The target is Hcp, the tube protein of a type VI secretion system, from Acidobacteriota: MAKPSVTTVTIDGNKFNAFAVNVALSTVSEVAGMPMMGSLSCNIQVSVDMHDNTNMPFSTLKTLFDLANVVTREKIKDIKVEFWQDDSQQDALCTYAFKGWISHWNTGSGDGANHTLTMSLQPTLDTKNYVDLRMSN

The starting binder is a 114-residue nanobody (VHH): QVQLVESGGGLVQAEGSLRLSCLVSGDSFRRAILGWYRQAPGKQREFVARIDSNGNTYYADSVRGRFTISKDNSKKTLYLQMGSLQPEDTAVYYCRLDSLYYYWGQGTQVTVSS

Predicted structure:
Amino acid sequence: MAKPSVTTVTIDGNKFNAFAVNVALSTVSEVAGMPMMGSLSCNIQVSVDMHDNTNMPFSTLKTLFDLANVVTREKIKDIKVEFWQDDSQQDALCTYAFKGWISHWNTGSGDGANHTLTMSLQPTLDTKNYVDLRMSN
Amino acid sequence: QVQLVESGGGLVQAEGSLRLSCLVSGDSFRRAILGWYRQAPGKQREFVARIDSNGNTYYADSVRGRFTISKDNSKKTLYLQMGSLQPEDTAVYYCRLDSLYYYWGQGTQVTVSS
């Protein structure tokens, strides 16, 4: 029986494990029911337990915050998201690779719960103005 | 294109020291995660050490305190200083560059005799 997937995210050489990752692709329709040109969007939501120093060391968290707290083109970095077959992290089920940036940074806490970081990763457009996201294994 | 070339392996007596080097060609070196892995005969390849783009280092428990990973950005070279070597450290050691893709070297043999 396969164990629940483990997801590893690497941003600009900073690697951490997330407890949840969601990858969503969307296209806007024109009035005539046709795909609107250039409207493909991708949003990747990443959720991290801020108390889990093994999967998110503070030095990595601080570096990622500094990347999120920048509004220049230097914000765009190499990003990789790996969904593993199991906790051994030997074989990827699938990998998403792209240039992108941290487009949203939200930390929250609640009564009796660990603090959670939620971030959004936004891929850049390629030279044809399409989202440049590649999936592989 | 990225190529990795390991060197520095060999035969060493127990409690000895050895320094592995990995020369990386291509433009990925500075911003990549660089690491060492090893594989003993009949075993799965295992993590030894890695260094991220910020210089943070990570070690497997079996080598912590004995091995030191470092890099020289100007020479595009990754190093593994191995001290207090034991026969259990005998393996083929591989360097790996982790960027958008994984790139592996050919490996270098380390043999620790008792």

The target site spans strand residues including Asn14, Lys15, Asp78, Lys80 and Glu82, loop residues Asp12, Gly13 and Pro57, and helical Ser59, Thr60 and Thr63. Numbering is sequential along each chain rather than by an antibody scheme. All structures and outcomes here are computed predictions, not assay measurements. The starting binder, which the model cannot place with confidence, is the first running best.

## Variant 1: positions 96 and 100

After Arg96 to Tyr and Leu100 to Gly, both in CDR3, the binder is predicted to lose affinity relative to the running best. Neither design docks convincingly, so contacts cannot explain the loss. Both mutations are dropped.

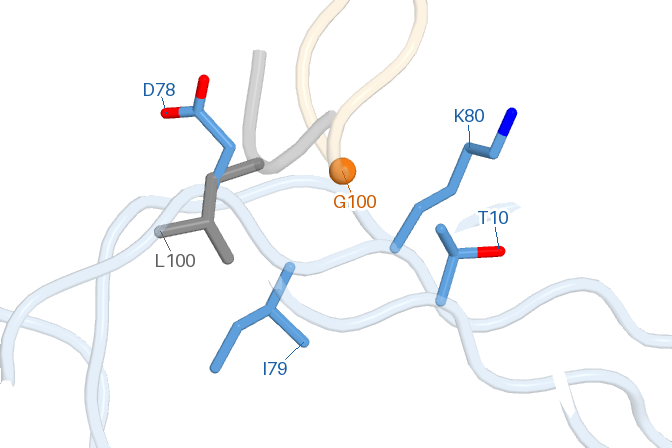
Leu100 to Gly near target Asp78, Ile79 and Lys80, with the old binder laid onto the new pose, the old side chain gray, the new one orange and target residues blue. Throughout, dashed lines are the polar contacts of just the one model drawn; the description keeps to bonds found in a majority of the models.

## Variant 2: position 100

Against the running best, Leu100 to Gln is predicted to leave a poorer binder. A polar amide replaces a hydrophobic side chain, but without a reliable pose for either design the cause is unclear. Leu100 stays.

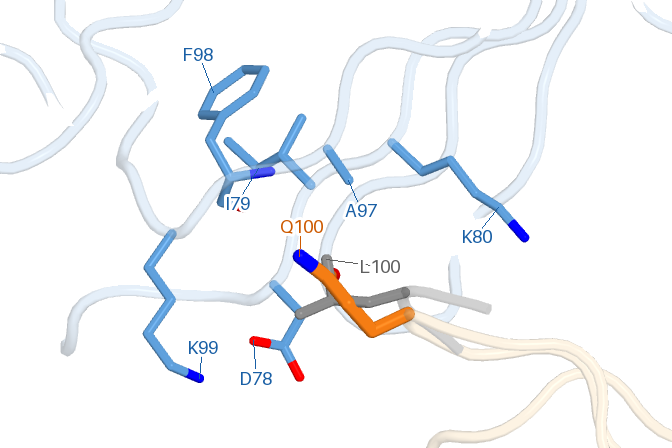
Leu100 to Gln near target Asp78, Ala97 and Phe98.

## Variant 3: position 33

With Ile33 to Val in CDR1, the modeled grip on the target tightens. The binder now takes a defined pose, with Val33 resting against target Gly13 and Lys15. Valine is one carbon smaller, though there are no trustworthy earlier contacts to show why that helps. This becomes the running best.

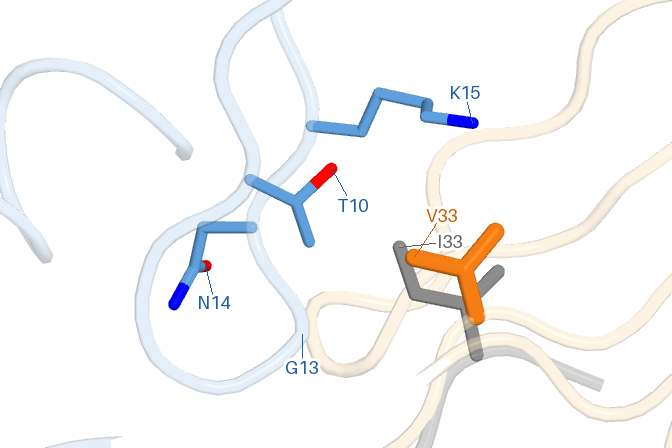
Ile33 to Val beside target Gly13 and Lys15.

## Variant 4: positions 54, 100 and 101

The model suggests that Asn54 to Leu in CDR2, with Leu100 to Asn and Tyr101 to Glu in CDR3, greatly loosens binding. In the running best, Asn54 hydrogen-bonds to target Asn14 and Thr63, Leu100 lies against Asp78, Ala97 and Phe98, and Tyr101 only grazes Lys80 and Arg134. The variant cannot be placed reliably. Lost hydrogen bonding or lost hydrophobic packing could be responsible, and all three mutations are dropped.

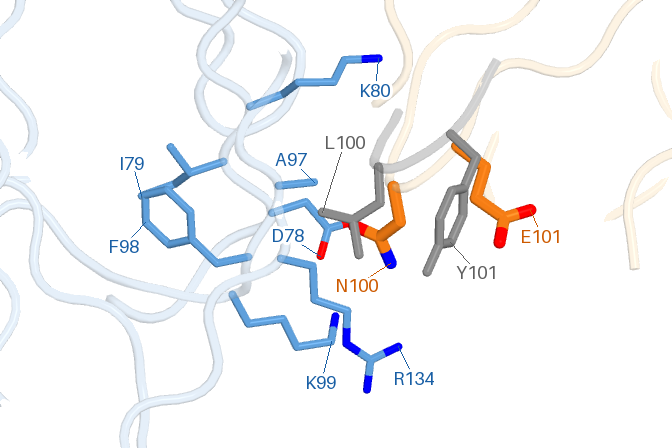
Leu100 to Asn and Tyr101 to Glu, laid onto the earlier design's pose, near target Asp78, Lys80, Phe98 and Arg134.

## Variant 5: positions 31, 99 and 100

Arg31 to Tyr in CDR1, with Ser99 to Thr and Leu100 to Val in CDR3, is predicted to make a far looser binder. Arg31 forms a salt bridge with target Asp12 and a backbone-to-backbone hydrogen bond with Gly13, while Ser99 hydrogen-bonds to Lys80 through backbone. The mutations remove that charge and add branching next to the CDR3 backbone. No clear pose survives, blame cannot be divided, and none is kept.

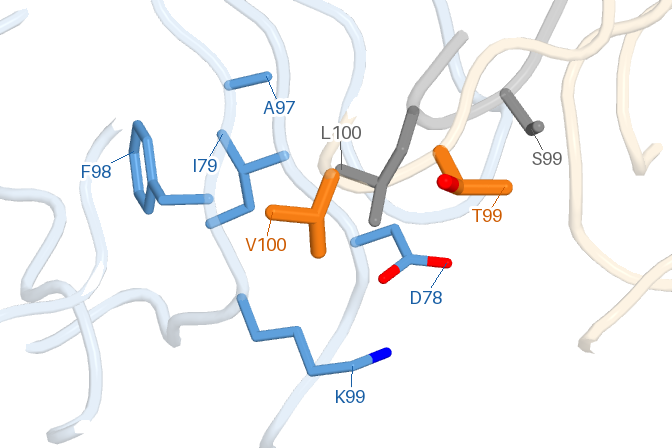
Leu100 to Val and Ser99 to Thr near target Asp78, Ala97 and Phe98.

## Variant 6: position 54

The Asn54 to Glu variant shows reduced predicted binding, and its placement becomes uncertain. Asparagine can both donate and accept hydrogen bonds with target Asn14 and Thr63. Glutamate is longer, charged and only an acceptor, which probably suits this neutral polar patch less well. Asn54 stays.

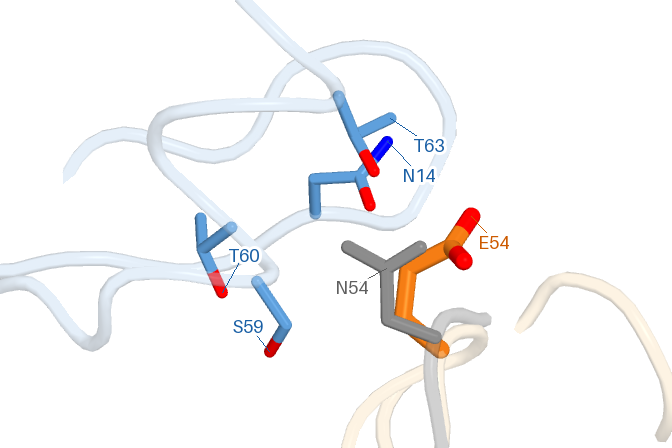
Asn54 to Glu near target Asn14, Ser59 and Thr63.

## Variant 7: position 53

After Ser53 to Thr in CDR2, predicted affinity falls below that of the running best. Ser53 nestles against target Gly13 and hydrogen-bonds to the backbone of Asp12 and Gly13. Threonine keeps the hydroxyl, yet the pose becomes unreliable, perhaps because the extra methyl crowds this close approach. Ser53 stays.

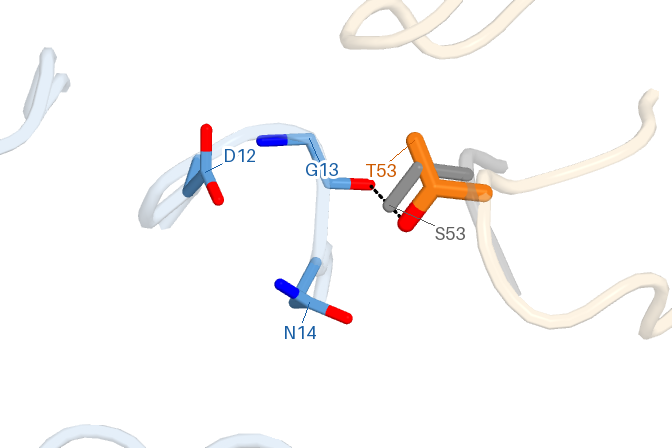
Ser53 to Thr beside target Asp12, Gly13 and Asn14.

## Variant 8: position 31

Arg31 to Tyr alone is predicted to leave a much poorer binder than the running best, without a settled pose. In this background, the salt bridge to target Asp12 seems to be worth more than any repulsion from nearby target Lys77. This mutation could by itself account for variant 5, and it is not kept.

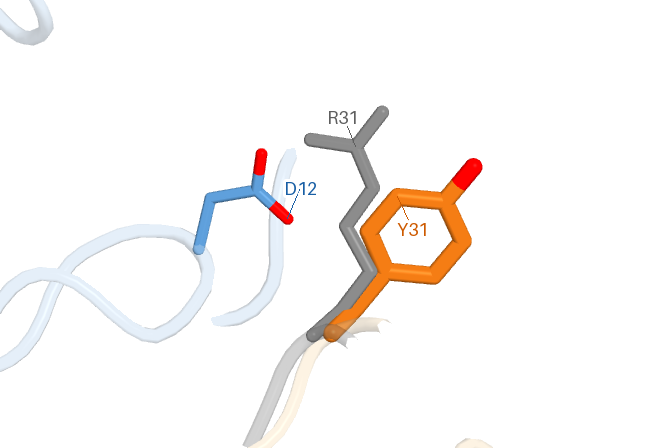
Arg31 to Tyr beside target Asp12.

## Variant 9: position 52

With Asp52 to Tyr in CDR2, the modeled grip loosens sharply. Asp52 makes only glancing contact with target Gly13, Lys15 and Thr60, so lost contacts explain little. The variant has no dependable pose, possibly because the ring is too bulky for the space. It is set aside.

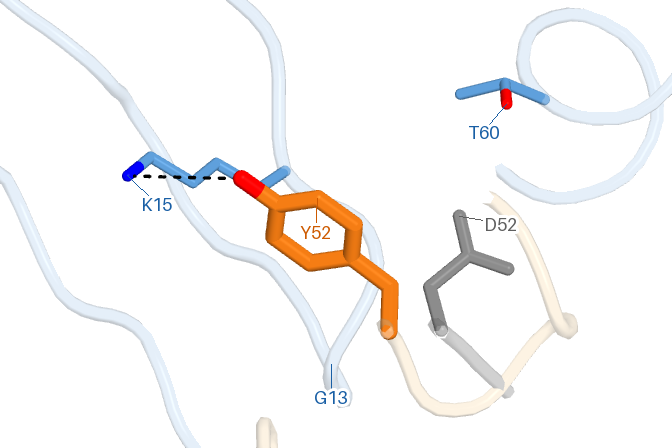
Asp52 to Tyr near target Gly13, Lys15 and Thr60.

## Variant 10: position 102

The model suggests that Tyr102 to His in CDR3 greatly loosens binding. Tyr102 leans on target Glu82 and hydrogen-bonds to it, whereas the variant no longer docks convincingly. Histidine is shorter and lacks the hydroxyl, so it may not reach the carboxylate. Tyr102 stays.

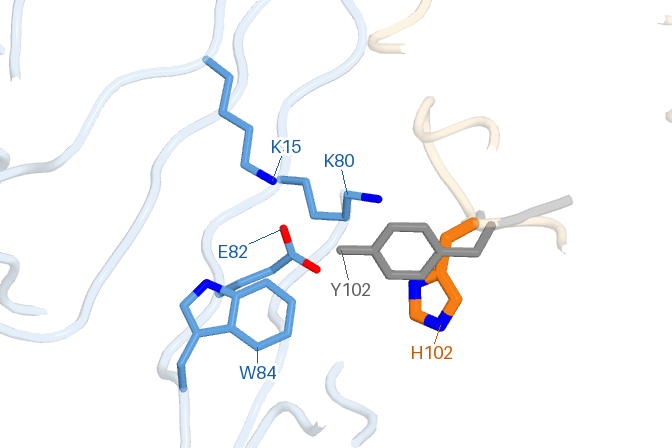
Tyr102 to His near target Lys15, Glu82 and Trp84.

## Variant 11: position 98

Asp98 to Tyr in CDR3 likely makes a far looser binder, by prediction. Asp98 forms salt bridges with target Lys15 and Lys80, despite the like charge of Glu82 nearby. A neutral ring cannot replace that pairing, which plausibly explains why the pose is lost. Asp98 stays.

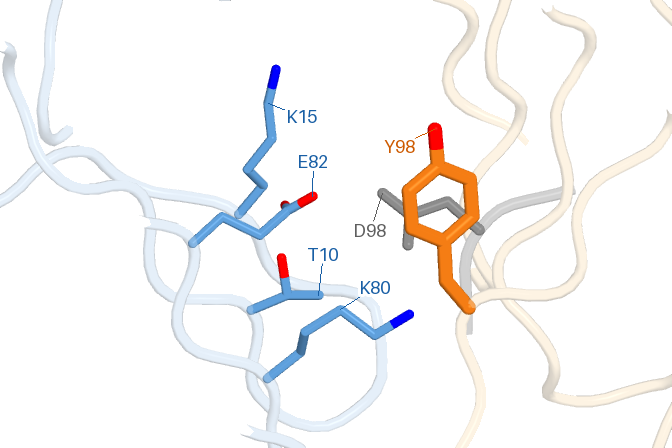
Asp98 to Tyr near target Lys15, Lys80 and Glu82.

## Variant 12: positions 31, 33 and 52

The variant combining Arg31 to Tyr, Val33 to Ile and Asp52 to Gln shows improved predicted binding. Tyr31 gives up the salt bridge to target Asp12 but keeps the backbone bond to Gly13. Ile33 covers Gly13 and Lys15 as valine does. Where Asp52 only brushes the target, the longer Gln52 packs against Asn14 and Lys15 and hydrogen-bonds to the Lys15 backbone.

No single mutation can be credited. Tyr31 and Ile33 each fare worse in earlier comparisons, so their effects appear to depend on context. All three carry into the new running best.

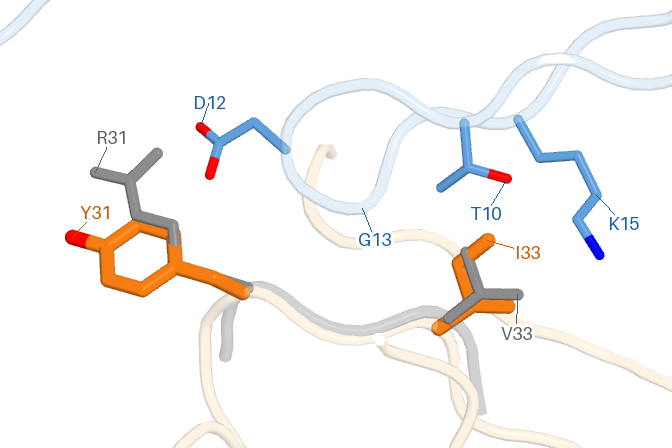
Val33 to Ile and Arg31 to Tyr near target Asp12, Gly13 and Lys15.

## Variant 13: position 56

After Asn56 to Tyr in CDR2, the binder is predicted to gain affinity over the running best. Hydrogen bonds to target Ser59 and Thr60 give way to packing against Pro57, and binder Leu100 loses touch with target Ala97. Aromatic rings pair well with proline, which may outweigh those losses. Tyr56 joins the running best.

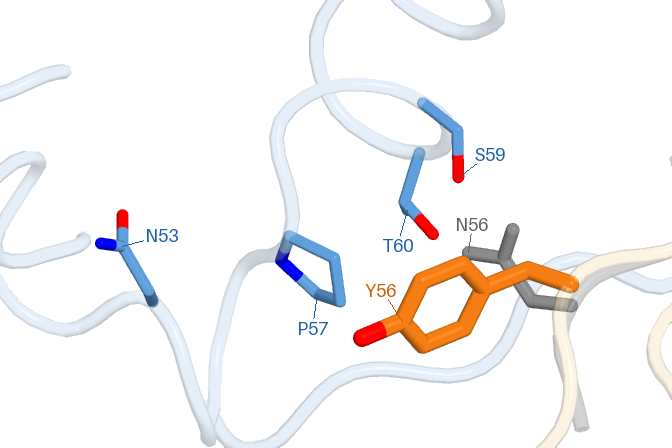
Asn56 to Tyr near target Pro57, Ser59 and Thr60.

## Variant 14: positions 31 and 101

Against the running best, Tyr31 to Asn with Tyr101 to Asn is predicted to give a better binder. Tyr31 by now only skims target Asp12 and Gly13, while Asn31 restores the backbone bond to Gly13. Asn101 gives up tyrosine's hydrogen bond to target Arg134 and finds no lasting partner, and binder Tyr58 leaves target Pro57. These contacts do not clearly explain the gain, and neither mutation is tested alone. Both are kept.

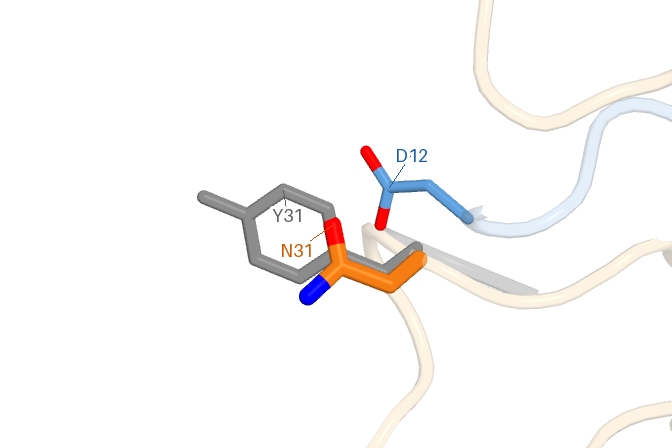
Tyr31 to Asn beside target Asp12.

## Variant 15: position 54

With Asn54 to Thr, the modeled grip loosens. Asn54 here hydrogen-bonds to target Thr63 and the Ser59 backbone. Thr54 merely rests against Thr63, and neighboring binder Ser53 loses its hydrogen bond to target Asn14. The shorter side chain probably cannot support this network, so Asn54 stays.

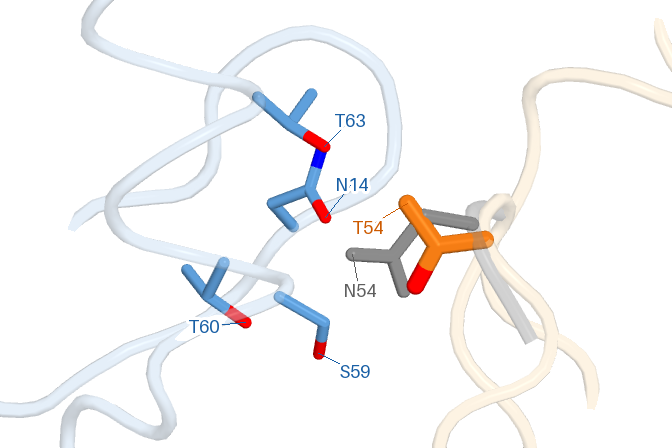
Asn54 to Thr near target Asn14, Ser59 and Thr63.

## What the target wants

The best design overall is variant 14: QVQLVESGGGLVQAEGSLRLSCLVSGDSFRNAILGWYRQAPGKQREFVARIQSNGYTYYADSVRGRFTISKDNSKKTLYLQMGSLQPEDTAVYYCRLDSLNYYWGQGTQVTVSS

It differs from the start at Asn31, Gln52, Tyr56 and Asn101. Its predicted binding is far better, although confidence in the modeled interface is only moderate.

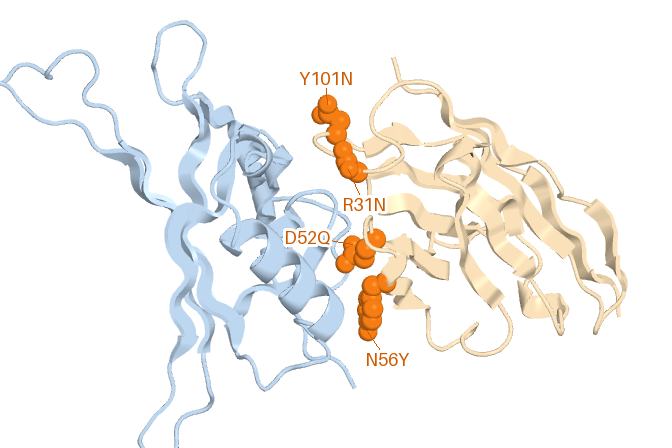
The whole final complex, with the target pale blue, the binder pale orange and side chains that differ from the start as orange spheres.

The predictions favor a binder that fits closely along target Asp12 to Lys15. That means a backbone hydrogen bond from position 31, an aliphatic side chain at 33, a small serine at 53 and, in the best combination, glutamine at 52. Toward the helix, they favor asparagine at 54 for hydrogen bonding and tyrosine at 56 against target Pro57.

In CDR3, they favor an acidic Asp98 for target Lys15 and Lys80, and Tyr102 reaching Lys15 and Glu82. Ser99 and Leu100 add contacts with target Lys80 and Asp78, and every variant replacing Leu100 fares worse. Position 101 needs no steady contact.

The predictions disfavor tyrosine at 52 or 98, threonine at 53, glutamate or threonine at 54, and histidine at 102. Preferences at 31 and 33 shift with the surrounding mutations, so these positions are best judged in combination.